Scientist: How does this 93-residue minibinder sit on its target, DOPA 4,5-dioxygenase from Vibrio?

Target: MTLPSKGFEHYHAHVYFDQSTLEKATQLRQRIADKFDLVLGRVHNKPVGPHPCWSYQVLFTQEVFEELIAWLDSHRDGLTVLLHPEAGEFLIDHTQRAGWLGEPVALNLGTKD

Starting design: SRERIVELLEKALEIAEIGSEEAFMRAFKILARIYLDIKRDPSLKRLVKELIKFIQFLRDTGEDKAEKGGRLSEYDVERLERFRRKVRRARNQ

Here is the predicted structure of the unmutated complex.
């Protein structure tokens, strides 16, 4: 586990999966929705943006930072989760400020900054 | 403030009326930020949640509509108008 940089107001979690783990990932998505009063993005059955595989996002704030991250780590059931602040610095937010639950994956951030 | 939030909700609805995936994504981002930032107004927070659900529905069905040459159905437009009226009324609550 690597935590994202603390001290920001808004964060994203991206739950990564593929076709073989789709059912597990969508069950987890429902559990997140049931336990936390947060905003969840669409389930993407294709890579989008910097994400190299299938994913959905969970939008949260610093108020639930510790509780959500601990709960996700306990319930992700082997799925990889990217954590980052939404602080307006795309590259820095997804590199130096990012954290990981499970095995990190290479992000598609382009070739230049 | 409630007045500034209502202004942002009206803007999100204007953007959604464009009817493209990019417009729905922009509207979603506005609404999500508002939802997470509301601390002490449960009726307004519920309204924003309804708007988010509606935008997600438009995004889920929008790819199929775009492939068939459509943008917003007549039903979608009617729902947008109903939401616009709800948001306008929320200004005075």
């Amino acid at each position: 586990m690597t935590l994202p940089s603390k001290g920001f107001e808004h964060y994203h979690a991206h739950v990564y999966f593929d076709q073989s783990t789709l059912e597990k990932a969508t069950q987890l998505r429902q559990r997140i929705a049931d336990k936390f009063d947060l905003v969840l993005g669409r389930v993407h059955n294709k890579p989008v943006g910097p994400h190299p595989c299938w994913s959905y996002q969970v939008l949260f704030t610093q108020e639930v930072f510790e509780e959500l991250i601990a709960w996700l780590d306990s319930h992700r059931d082997g799925l990889t989760v990217l954590l980052h602040p939404e602080a307006g610095e795309f590259l820095i937010d997804h590199t130096q400020r990012a954290g990981w639950l499970g095995e990190p994956v290479a992000l598609n951030l382009g070739t230049k900054d | 403030s409630r007045e500034r939030i209502v202004e942002l909700l009206e803007k999100a609805l204007e953007i959604a009326e464009i009817g493209s995936e990019e417009a729905f994504m922009r509207a979603f981002k506005i609404l999500a930020r508002i939802y997470l930032d509301i601390k002490r107004d449960p009726s307004l927070k519920r309204l924003v949640k309804e708007l988010i659900k509606f935008i997600q529905f438009l995004r889920d069905t929008g790819e199929d509509k775009a492939e068939k040459g459509g943008r917003l159905s007549e039903y979608d437009v009617e729902r947008l108008e109903r939401f616009r009226r709800k948001v306008r009324r929320a200004r005075n609550q």

Colleague: All structures and outcomes here are predictions, and real binding may differ. The binder uses helices 2 and 3. Its F28, A32, Y35 and L36 gather around target V39. On one flank, binder E21 and D60 form salt bridges with target R42; on the other, binder K39 pairs with target E63. This design is our initial reference.

Scientist: What does F28G+Q56I do?

Colleague: Predicted binding is much weaker, with no reliable pose. Glycine removes the helix 2 ring resting on target V39, and isoleucine on helix 3 cannot keep glutamine's hydrogen bond to the target L40 backbone. Either loss could matter.

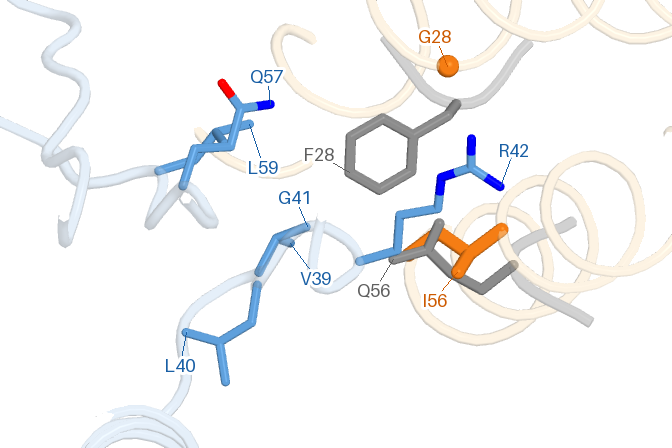
F28G+Q56I near target V39, L40 and R42, with old side chains gray, new ones orange and target residues blue. Here and below, any dashes link polar atoms that lie close in one sampled model; the text goes by what most predictions agree on, which may be fewer bonds.

Scientist: And F28W+K39R?

Colleague: The modelled interface holds about level, so the reference stays. Tryptophan reaches beyond target V39 to G41 and L59, and arginine keeps the binder loop's salt bridge to target E63. Binder Q56 loses its backbone hydrogen bond, perhaps offsetting the extra packing.

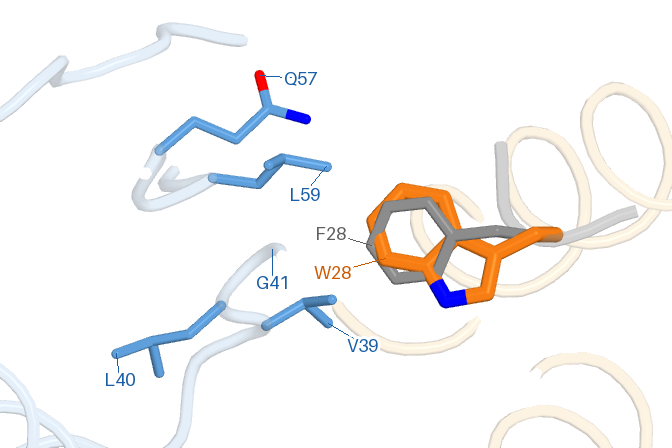
F28W beside target V39, G41 and L59.

Scientist: What about A32I+D37H, both on helix 2?

Colleague: The modelled interface deteriorates sharply, leaving the binder's placement uncertain. Isoleucine may crowd target V39, where alanine fits. Histidine removes a negative charge near target E9, but also replaces the aspartate that hydrogen-bonds to target H10.

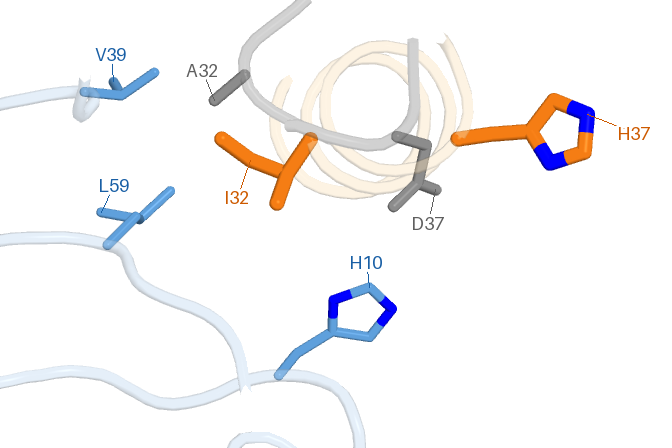
A32I+D37H with target H10, V39 and L59.

Scientist: How does F28A+R33S fare?

Colleague: Much weaker binding is predicted, without a dependable pose. Both helix 2 side chains shrink, plausibly giving up the ring's contact with target V39 and the arginine's with target H10.

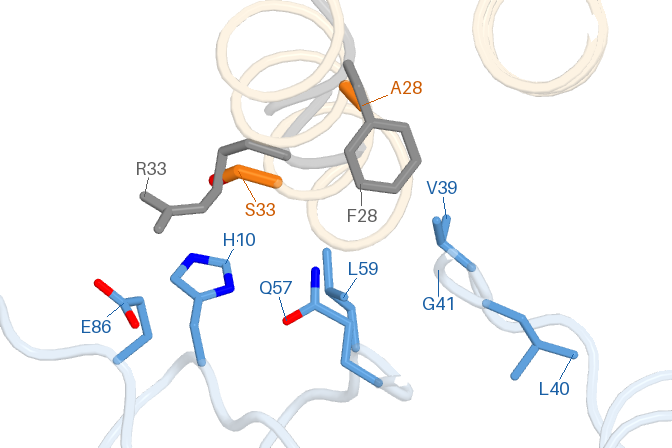
F28A+R33S near target H10, V39 and E86.

Scientist: Suppose the candidate is A32M+K49F?

Colleague: Predicted binding weakens greatly, and no clear docking emerges. Methionine needs more room than alanine against target V39, while phenylalanine on helix 3 cannot donate lysine's hydrogen bond to the target L38 backbone. Both could contribute.

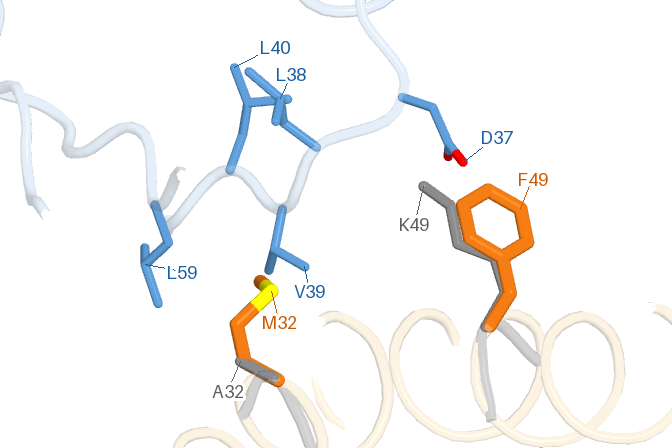
A32M+K49F laid onto the reference pose, near target L38 and V39.

Scientist: What happens with I38A+Q56K?

Colleague: The modelled interface deteriorates badly, and the pose is uncertain. Binder I38, in a loop, has no steady target contact but might support the fold. Lysine may also replace glutamine poorly at the target L40 backbone, with positive target R42 nearby.

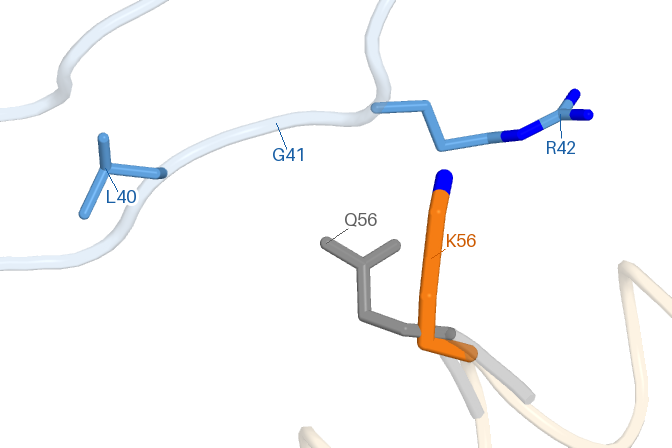
Q56K laid onto the reference pose, beside target L40, G41 and R42.

Scientist: And R4E alone?

Colleague: Predicted binding is essentially unchanged, and the mutation is not kept. This helix 1 position makes no lasting target contact with either charge.

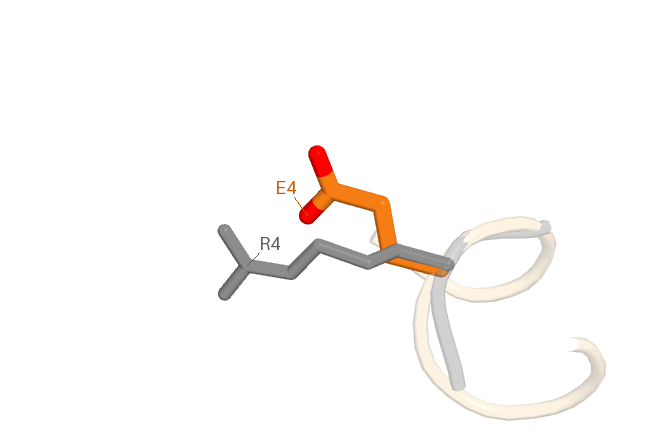
R4E, with no target residue close enough to draw.

Scientist: What comes of F28S+A32G?

Colleague: Expected binding is far weaker, with no trustworthy placement. Both mutations trim side chains that touch target V39, and glycine may also loosen helix 2.

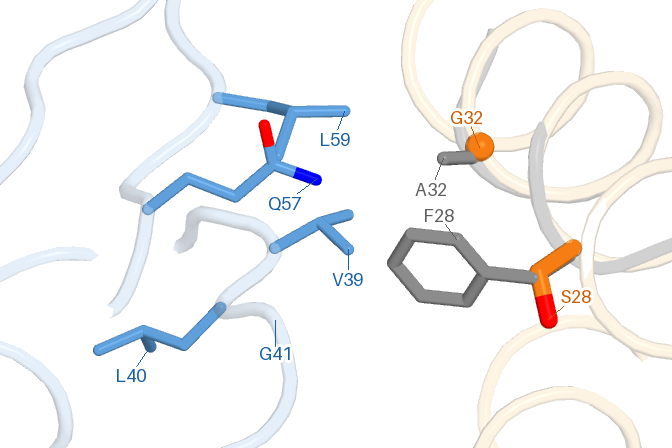
F28S+A32G overlaid on the reference pose, near target V39 and L59.

Scientist: How about L36K+R59Q?

Colleague: The modelled interface deteriorates severely, and no pose is convincing. Binder L36 on helix 2 nestles among target L38, V39, L59 and T61, where burying a charge is probably costly. Glutamine on helix 3 removes a positive charge beside target R42, but this pair cannot reveal its separate effect.

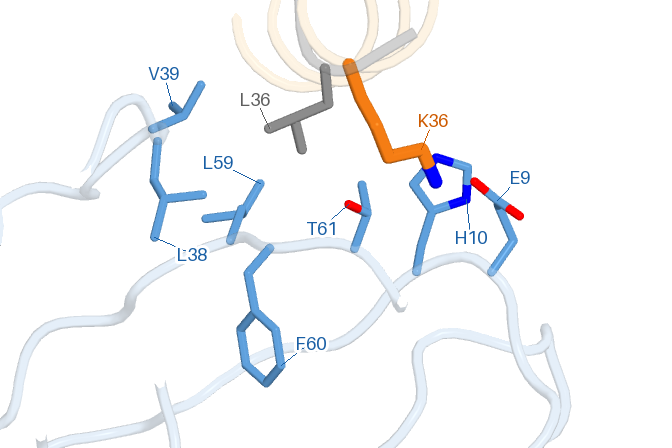
L36K overlaid on the reference pose, among target L38, V39, L59 and T61.

Scientist: And D37L+K86F?

Colleague: Binding is predicted to be much weaker, with the docking unresolved. Leucine removes the like charge near target E9 but cannot hydrogen-bond to target H10, which may matter more. Binder K86 on helix 4 has no steady target contact, though an indirect effect is possible.

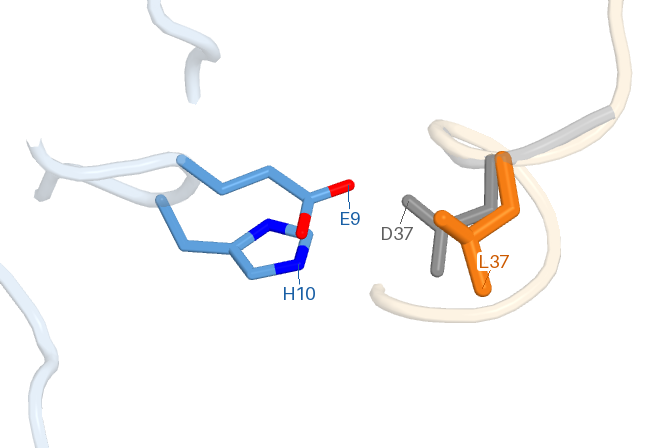
D37L beside target E9 and H10.

Scientist: What does I15L+R59Y give?

Colleague: The modelled interface improves, and this candidate becomes the reference. Tyrosine still lies against target R42 but lacks arginine's charge, plausibly easing repulsion. Binder F28 gains contact with target L59, while binder E21 loses its salt bridge to target R42. Position 15 on helix 1 stays off the interface, but its contribution cannot be separated.

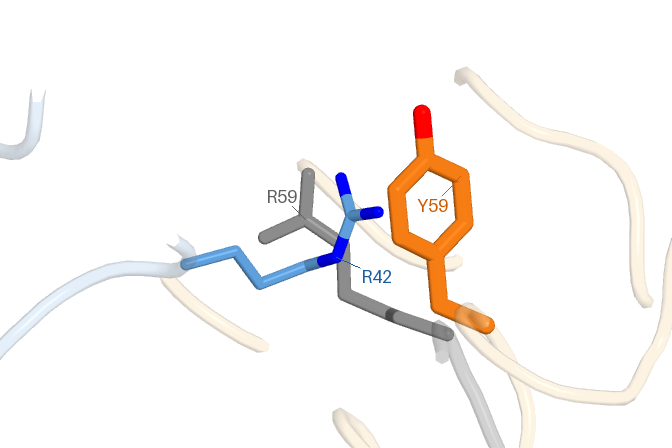
R59Y beside target R42.

Scientist: From there, what about A32S+F57R?

Colleague: Predicted binding is stronger, so both mutations join the reference. Serine, still small, touches target V39 as alanine does. Position 57 on helix 3 has no steady target contact before or after. The contacts do not explain this gain.

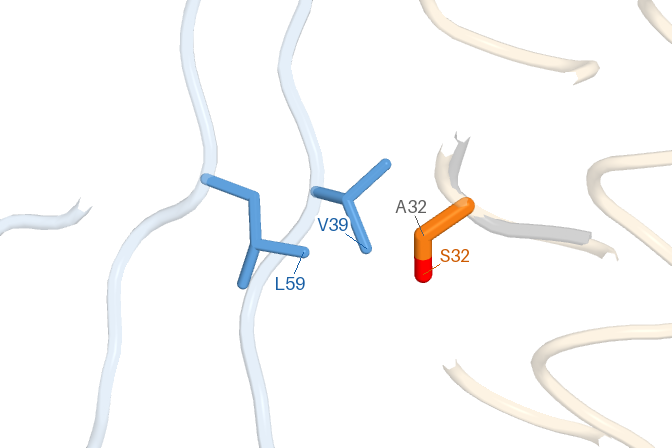
A32S near target V39 and L59.

Scientist: What if the binder then takes Y59Q?

Colleague: The modelled interface improves, making this the reference. Glutamine keeps tyrosine's contact with target R42 and adds a hydrogen bond to it. This mutation comes alone, so it earns the credit, probably because a neutral amide accepts a bond from arginine without repelling it. That also suggests L36K is the trouble in L36K+R59Q, although the background differs.

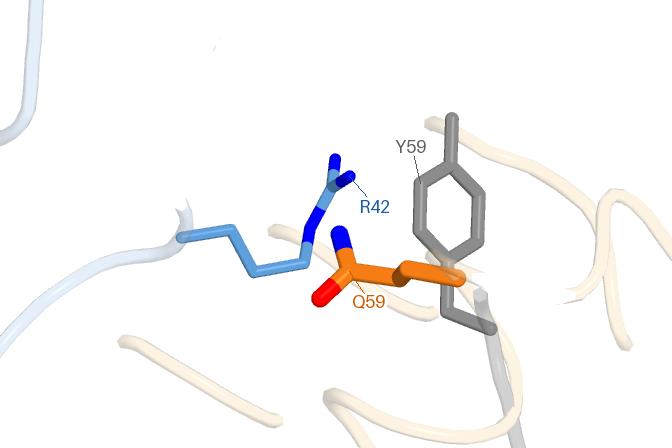
Y59Q beside target R42.

Scientist: How does L36W compare?

Colleague: Predicted binding is far weaker. Leucine here contacts target L38, V39, L59, F60 and T61; tryptophan trades target V39 for H10. Binder D37 loses its hydrogen bond to target H10, and binder K39 and K45 lose salt bridges to target E63 and D37, respectively. Binder K49 gains bonds to target D37 and the L38 backbone, evidently too little compensation. The bulky ring seems to disturb the surrounding fit.

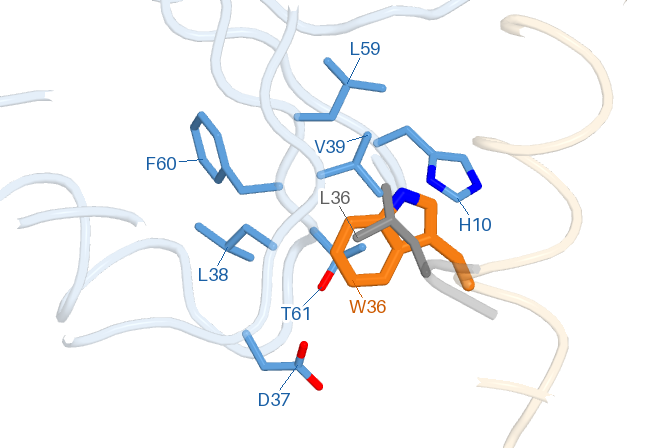
L36W among target H10, L38, V39, L59, F60 and T61.

Scientist: And Q59I+G69A?

Colleague: The modelled interface deteriorates markedly. Isoleucine only grazes target R42 and cannot keep the hydrogen bond. Binder Q56 also loses contact with that arginine, and binder F28 with target L59. Position 59 is the likelier cause, though G69A, in a loop without steady target contact, may contribute.

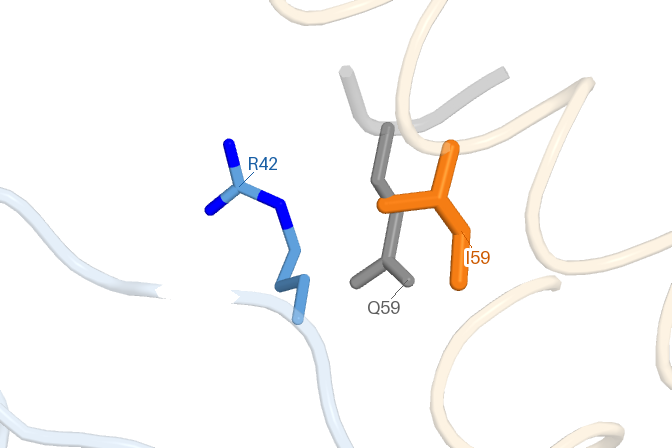
Q59I beside target R42.

Scientist: What about Y35L+Q56E?

Colleague: Much weaker binding is expected, with no credible pose. Binder Y35 on helix 2 rests against target D37 and V39 and hydrogen-bonds to that aspartate, which leucine cannot do. Glutamate might suit neighboring target R42, yet cannot donate glutamine's hydrogen bond to the target L40 backbone. Either loss could be responsible.

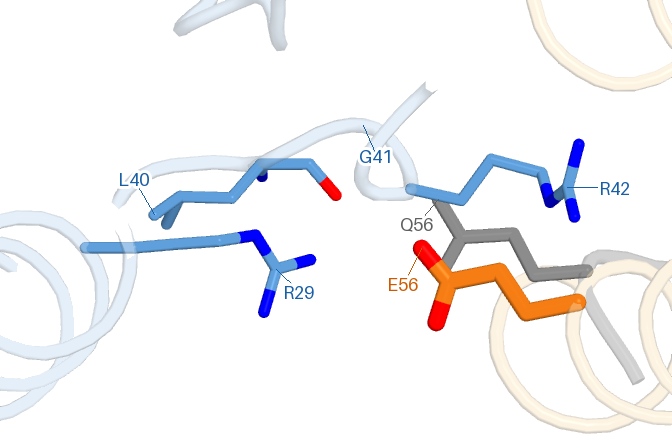
Q56E near target L40, G41 and R42.

Scientist: Which design comes out best overall?

Colleague: The one carrying I15L+A32S+F57R+R59Q relative to the start. Its predicted binding is far stronger, and its interface is confidently modelled.

Final design: SRERIVELLEKALELAEIGSEEAFMRAFKILSRIYLDIKRDPSLKRLVKELIKFIQRLQDTGEDKAEKGGRLSEYDVERLERFRRKVRRARNQ

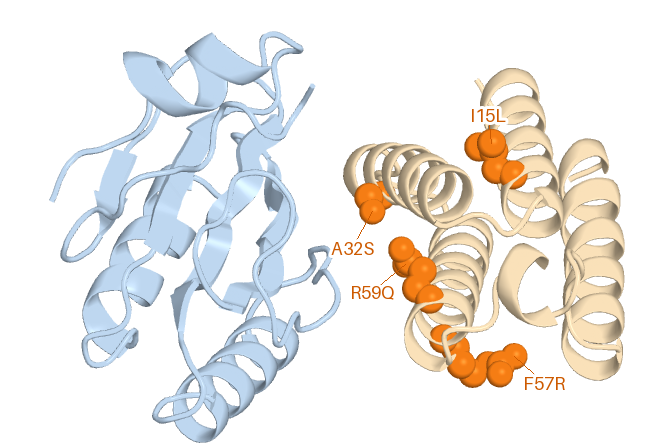
The final complex, with target pale blue, binder pale orange and side chains that differ from the start as orange spheres.

Scientist: So what does this target want from a binder?

Colleague: The predictions favor snug packing around target V39 and L59: an aromatic ring at binder position 28, small alanine or serine at 32, tyrosine at 35 and leucine at 36. Near target R42, they favor neutral, hydrogen-bonding glutamine at binder position 59, alongside binder D60's salt bridge and Q56's bond to the target L40 backbone. At the edges, the best model pairs binder R33 and D37 with target H10, and binder K29, K39 and K45 with target E86, E63 and D37, respectively.

The clearest thing to avoid is tryptophan at binder position 36. The predictions also disfavor shrinking binder F28, glycine or bulk at 32, lysine at 36, arginine or isoleucine at 59, and replacing the hydrogen-bonding residues at 35, 37 and 56. Those warnings come from paired mutations, so each is less certain.